Scientist: The target is a protein adenylyltransferase, or possibly one domain of it: MPFGIDASKNKLEDFCRRWKIREMSLFGSALRDDFTPESDIDILVSFFEDARWSLFDWVDMIEELKEITGREVDLVEQESLRNPFRRRTILANREIIYAATRS

The starting binder is this nanobody: QVQLQESGGGLVQAGGSLRLSCAASGYGLIVLDAGWYRQAPGKEREFVAAIDPDGSTDYADSVKGRFTISRDNAKNTVYLQMNSLKPEDTAVYYCAAIIYVDGSRLYWGQGTQVTVSS

Where do they meet?

Colleague: All structures and binding outcomes here are computed, not measured. Numbering runs sequentially along each chain, with no antibody scheme. The target offers a hydrophobic helical face, including Leu55, Phe56, Trp58, Val59 and Ile62, beside a more polar stretch from Asp74 to Arg86. The nanobody covers the face with framework and loop residues, and its CDR3 loop reaches along the polar stretch. This design is the first baseline for comparison.

Scientist: The first mutant combines G35S and I98A. The binder's Gly35, in CDR1, grazes target Leu55, while Ile98, in CDR3, rests against Leu55 and Trp58. What happens?

Colleague: It is a far poorer predicted binder, with no reliable bound arrangement. Alanine may leave a hydrophobic gap, or serine may crowd a tight spot; the pair doesn't tell us which.

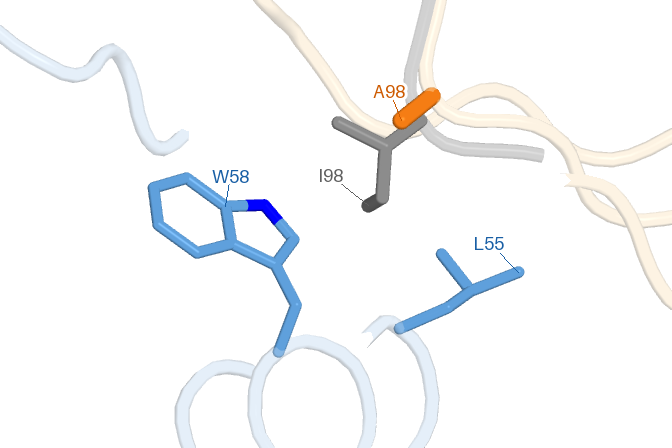
I98A beside target Leu55 and Trp58, with the old side chain gray, the new one orange and target residues blue. Only one of the repeated predictions is pictured each time, with dashes for its possible hydrogen bonds; some don't hold up in repeat predictions, and the text doesn't count them.

Scientist: What about V101D? The binder's Val101 is in CDR3 and makes no lasting contact with the target.

Colleague: That gives a better predicted binder, and it becomes the baseline. Aspartate makes no lasting contact either, so the contacts don't explain the gain. It may suit an exposed loop position better than a greasy valine.

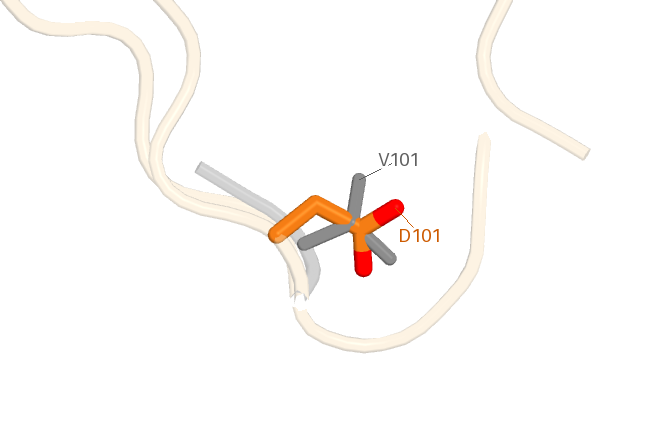
V101D, with no target residue near enough to be drawn.

Scientist: And I98Y, replacing the isoleucine that lies against target Leu55 and Trp58?

Colleague: The mutant is a poorer predicted binder. Tyrosine keeps Trp58 and hydrogen-bonds to target Glu77, but loses Leu55. The polar bond apparently doesn't repay the lost hydrophobic packing.

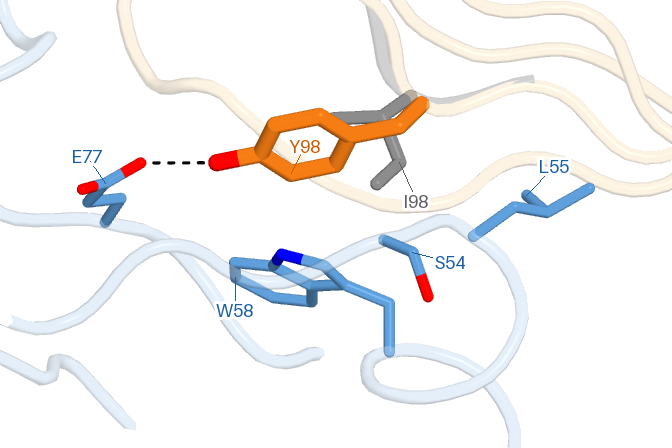
I98Y with target Ser54, Leu55, Trp58 and Glu77.

Scientist: Suppose the same isoleucine, touching Leu55 and Trp58, becomes proline: I98P.

Colleague: Then we have a much poorer predicted binder, which can't be placed confidently on the target. Proline has less reach and no backbone NH, so it could both weaken the packing and distort the base of CDR3.

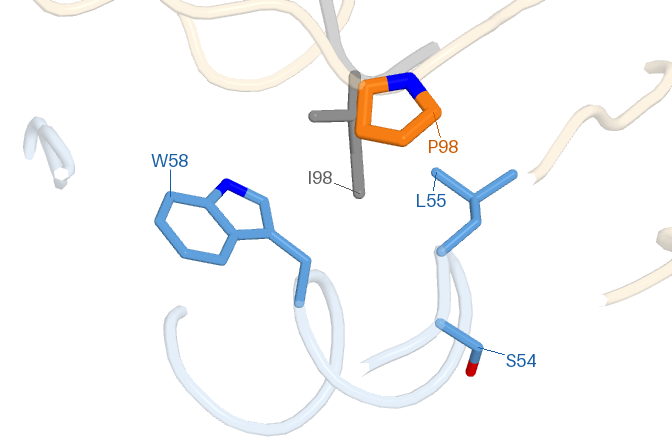
I98P with target Ser54, Leu55 and Trp58.

Scientist: How does G35I do, at the binder glycine that only brushes target Leu55?

Colleague: It too is a far poorer predicted binder, without a dependable pose. There may be little room for a side chain here, which would also fit the earlier mutant containing serine.

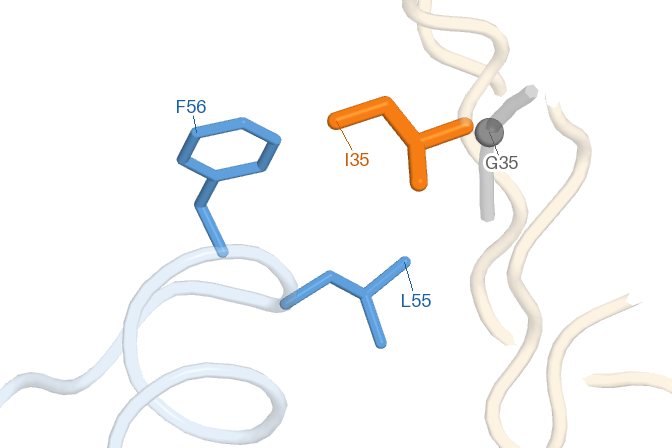
G35I near target Leu55 and Phe56.

Scientist: G103M changes a glycine in CDR3, whose backbone hydrogen-bonds to the backbone of target Ser80. Does that matter?

Colleague: Yes, the result is a much poorer predicted binder, and no convincing complex emerges. Glycine can adopt backbone angles that other residues resist, and the loop probably needs that freedom, or its small size, to approach Ser80.

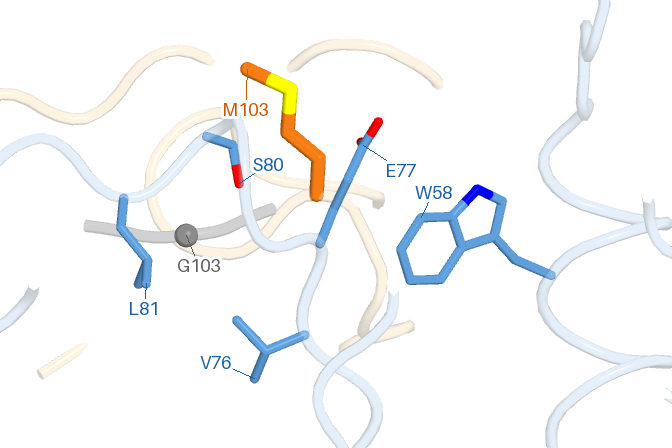
G103M laid onto the earlier design's pose, with target Trp58, Val76, Glu77, Ser80 and Leu81.

Scientist: Take Y100L. The binder's Tyr100, also in CDR3, leans on target Ser80 and Arg82.

Colleague: This one is a better predicted binder and takes over as the baseline, keeping V101D. Leucine touches the same residues, so the contacts offer no clear reason. Perhaps a less bulky side chain fits more easily than the ring.

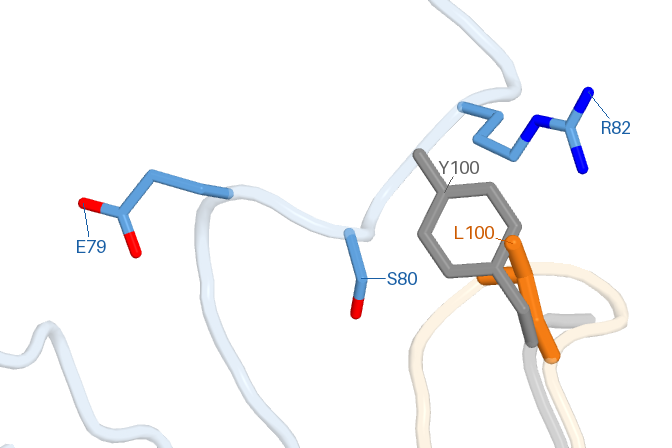
Y100L with target Glu79, Ser80 and Arg82.

Scientist: What of A96N with A97V? At the base of CDR3, Ala96 sits against target Leu55 and Ala97 just skims it.

Colleague: Together they make a far poorer predicted binder. Asn96 still touches Leu55, while Val97 has no persistent target contact. A polar amide may sit badly against leucine, or valine may disturb the loop's base, but neither mutation is seen alone.

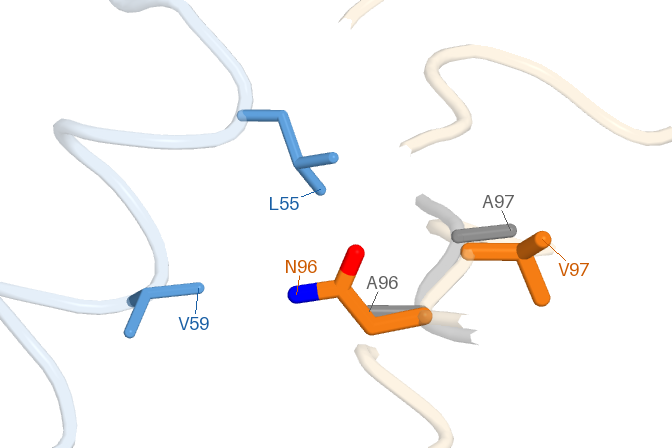
A96N and A97V with target Leu55 and Val59.

Scientist: In CDR3, Arg105 forms a salt bridge with target Asp74 and rests on Val76, but also lies near the like charge of Arg86. What does R105K do?

Colleague: It is about as good a predicted binder as the baseline, which stays. Lysine keeps the salt bridge and the Val76 contact, and the close approach to Arg86 disappears. Either long, positive side chain seems to serve.

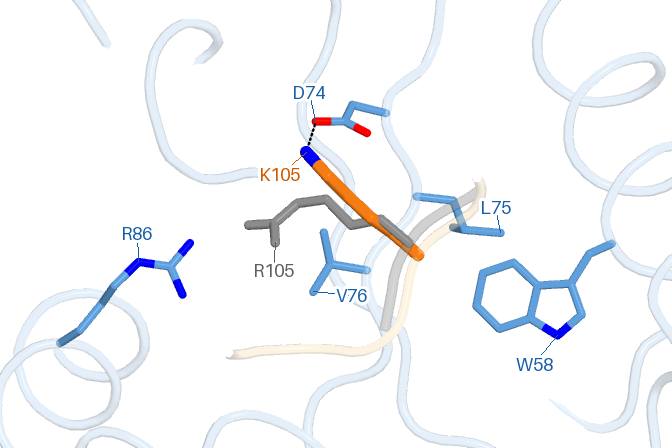
R105K with target Asp74, Leu75, Val76 and Arg86.

Scientist: Now pair R105K with I98T, changing both the arginine on target Asp74 and Val76 and the isoleucine on Leu55 and Trp58.

Colleague: That mutant is a much poorer predicted binder. Thr98 keeps only Trp58, and Lys105 merely grazes Asp74 and Leu75. The binder's Asp102 also loses its hydrogen bonds to target Arg82, Asn83 and Arg86. Since R105K alone is neutral, suspicion falls on the smaller, more polar threonine, whose effect may spread along the loop.

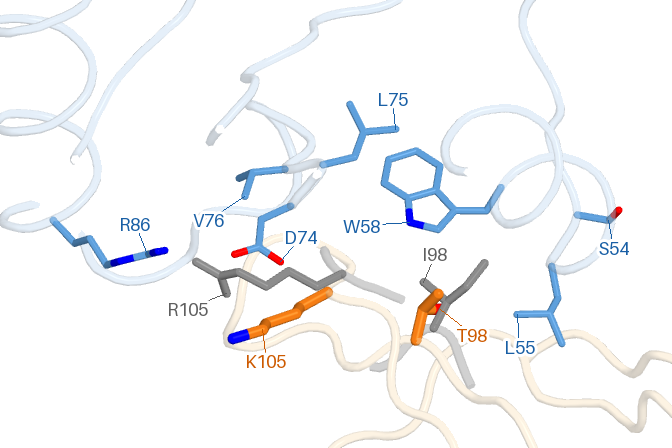
I98T and R105K with target Leu55, Trp58, Asp74, Leu75 and Val76.

Scientist: That Asp102 hydrogen-bonds to the backbones of target Arg82 and Asn83, and holds Arg86 through a salt bridge and its own backbone. How does D102G fare?

Colleague: It comes out a poorer predicted binder. Glycine makes only glancing contacts with Ser80, Leu81, Arg82 and Arg86, and the neighbouring Gly103 loses its bond to Ser80. The carboxylate probably pins this turn against the target.

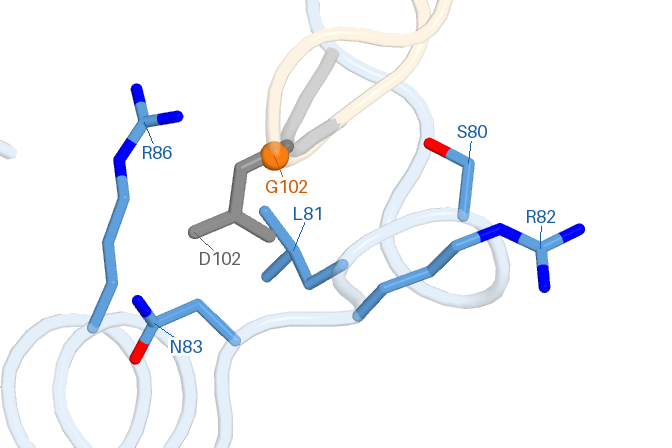
D102G with target Ser80, Leu81, Arg82, Asn83 and Arg86.

Scientist: Consider I98L with S104I. Ile98 touches target Leu55 and Trp58, and Ser104, further along CDR3, hydrogen-bonds to Ser80 through its backbone.

Colleague: The pair yields a better predicted binder, and both mutations enter the baseline. Leu98 keeps Leu55 and Trp58. Ile104 retains the Ser80 bond, nestles against Trp58, Glu77 and Ser80, and adds a backbone-to-backbone hydrogen bond with Glu77. In CDR1, Asp33 gains a hydrogen bond to the backbone of target Leu55. Fuller cover of Trp58 is a plausible reason, though neither mutation can be credited separately.

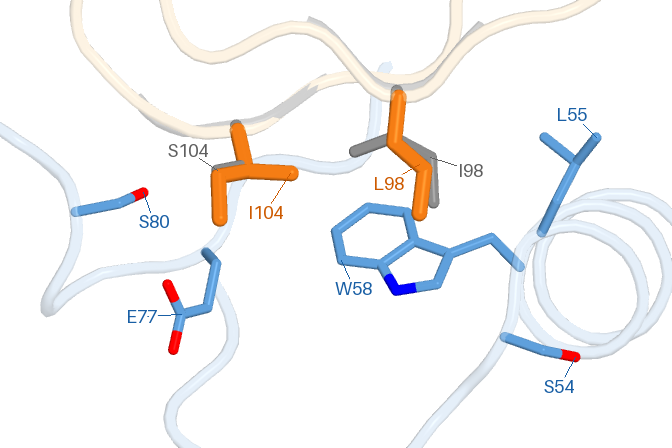
I98L and S104I with target Leu55, Trp58, Glu77 and Ser80.

Scientist: The binder's Leu100 lies against target Ser80 and Arg82. What comes of L100Q?

Colleague: It is neither a better nor a poorer predicted binder, so leucine stays. Glutamine hydrogen-bonds to the Ser80 backbone and still touches Arg82, which Asp102 now also leans on. The new bond may only offset the cost of taking a polar group out of water.

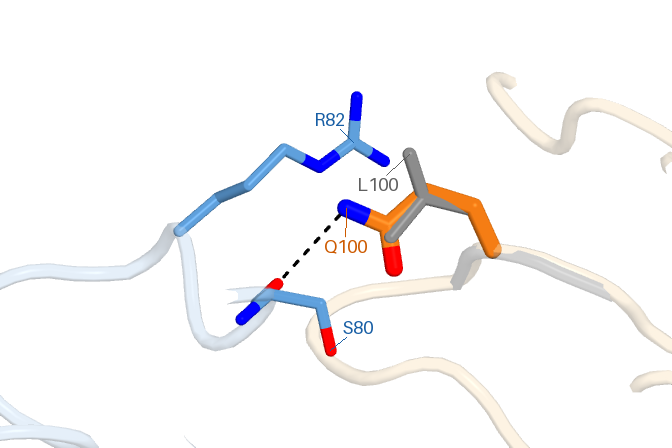
L100Q with target Ser80 and Arg82.

Scientist: And L100E, putting a negative charge where leucine meets Ser80 and Arg82?

Colleague: Again it is a comparable predicted binder, and the baseline holds. Glutamate touches Ser80 and forms a salt bridge with Arg82, but such bridges often add little near solvent. With leucine, glutamine and glutamate all alike, size may matter more here than polarity.

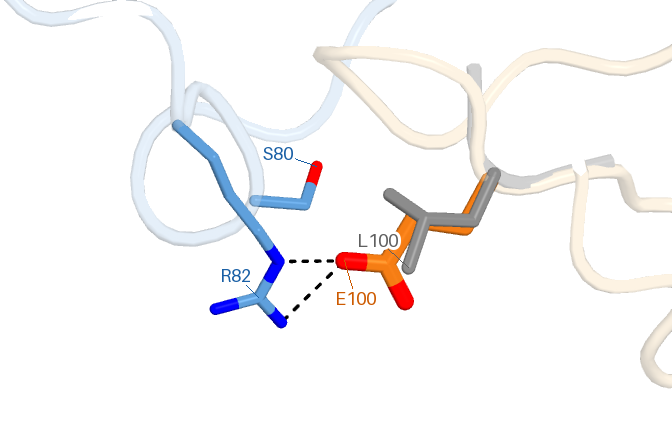
L100E with target Ser80 and Arg82.

Scientist: What if D102A and G103N come together? Asp102 bonds to target Arg82, Asn83 and Arg86, and Gly103 to the Ser80 backbone.

Colleague: They produce a far poorer predicted binder. Ala102 has just a backbone bond with Arg82. Asn103 touches Val76, Ser80 and Leu81 and hydrogen-bonds to Arg86, but the Ser80 backbone bond is gone. The binder's Leu100 also leaves Ser80, and Ile104 loses its bond to Glu77. The turn seems to shift, and either mutation could contribute, since both positions are sensitive on their own.

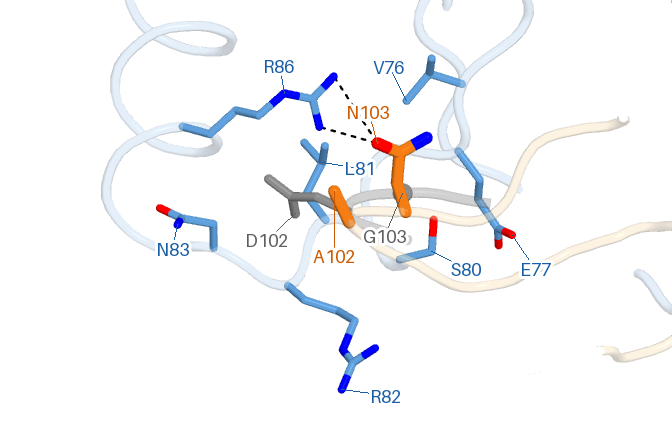
D102A and G103N with target Val76, Ser80, Leu81, Arg82, Asn83 and Arg86.

Scientist: With isoleucine at binder position 104, how does L98Y go? Leu98 is in contact with target Leu55 and Trp58.

Colleague: The mutant is a much poorer predicted binder. As before, tyrosine touches Trp58 but not Leu55. Ile104 also loses its Trp58 contact and its backbone bond with Glu77, so the ring may be displacing it.

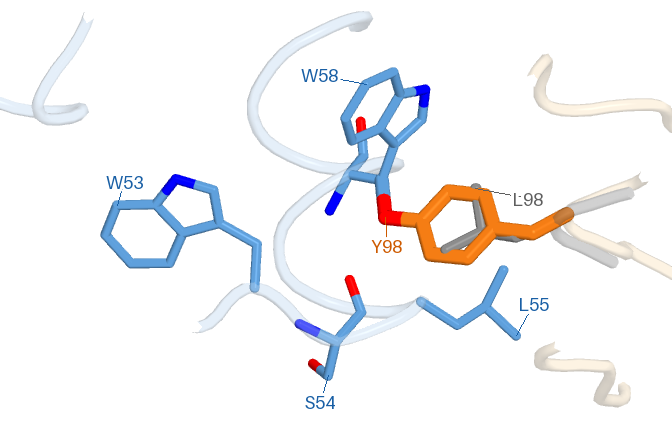
L98Y with target Trp53, Ser54, Leu55 and Trp58.

Scientist: And A34V together with L98Y? Ala34, in CDR1, lightly touches target Leu55, while Leu98 meets both Leu55 and Trp58.

Colleague: A far poorer predicted binder results, this time with no trustworthy pose. L98Y is already very costly alone, so we learn little about valine beyond its failure to compensate.

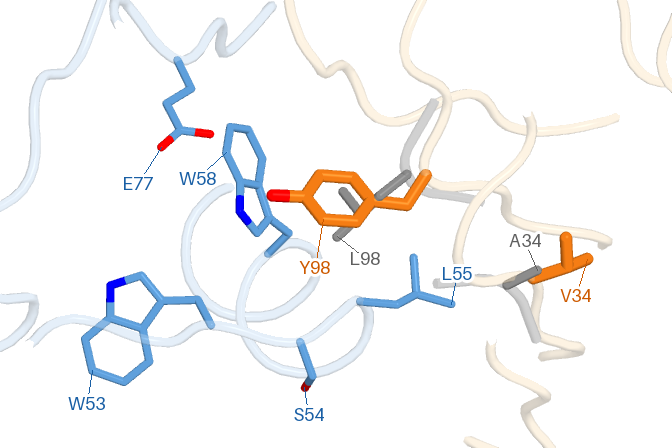
A34V and L98Y with target Trp53, Ser54, Leu55, Trp58 and Glu77.

Scientist: Which design is best overall?

Colleague: The one carrying I98L, Y100L, V101D and S104I. It is a far better predicted binder than the start, with a confidently modelled interface. Its sequence is: QVQLQESGGGLVQAGGSLRLSCAASGYGLIVLDAGWYRQAPGKEREFVAAIDPDGSTDYADSVKGRFTISRDNAKNTVYLQMNSLKPEDTAVYYCAALILDDGIRLYWGQGTQVTVSS

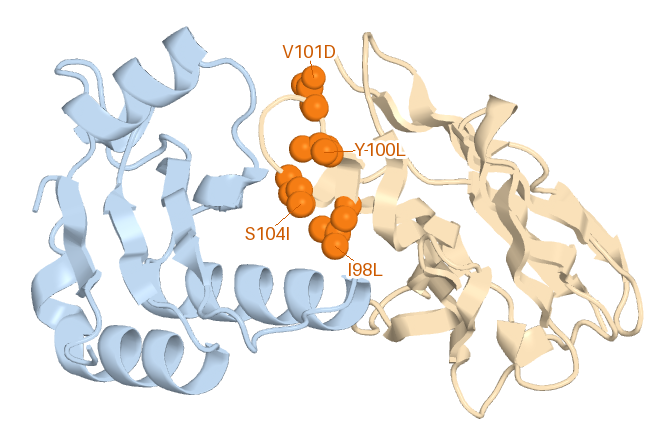
The final complex, with the target pale blue, the binder pale orange and the side chains that differ from the start as orange spheres.

Scientist: So what does this target want from a binder?

Colleague: The predictions favor close hydrophobic cover of its helical face. Binder position 98 does best with leucine or isoleucine, touching both Leu55 and Trp58, and the best design adds Ile104 against Trp58. The binder's Tyr37, Leu106 and Trp108 meet target Val59, Phe47 meets Phe56, and Arg45 pairs with Glu63, though no mutant probes these.

Along the polar stretch, they favor binder Asp102 holding target Arg82, Asn83 and Arg86, Gly103 bonding to Ser80, and arginine or lysine at 105 facing Asp74. Position 100 accepts medium-sized side chains, polar or not, and 101 prefers aspartate to valine.

They argue against tyrosine, proline and probably small residues at 98, added bulk at Gly35 or Gly103, losing the carboxylate at 102, and the Asn96 and Val97 pairing. A new hydrogen bond or salt bridge is no guarantee of better predicted binding, especially when it costs the packing on Leu55 or the loop's backbone bonds.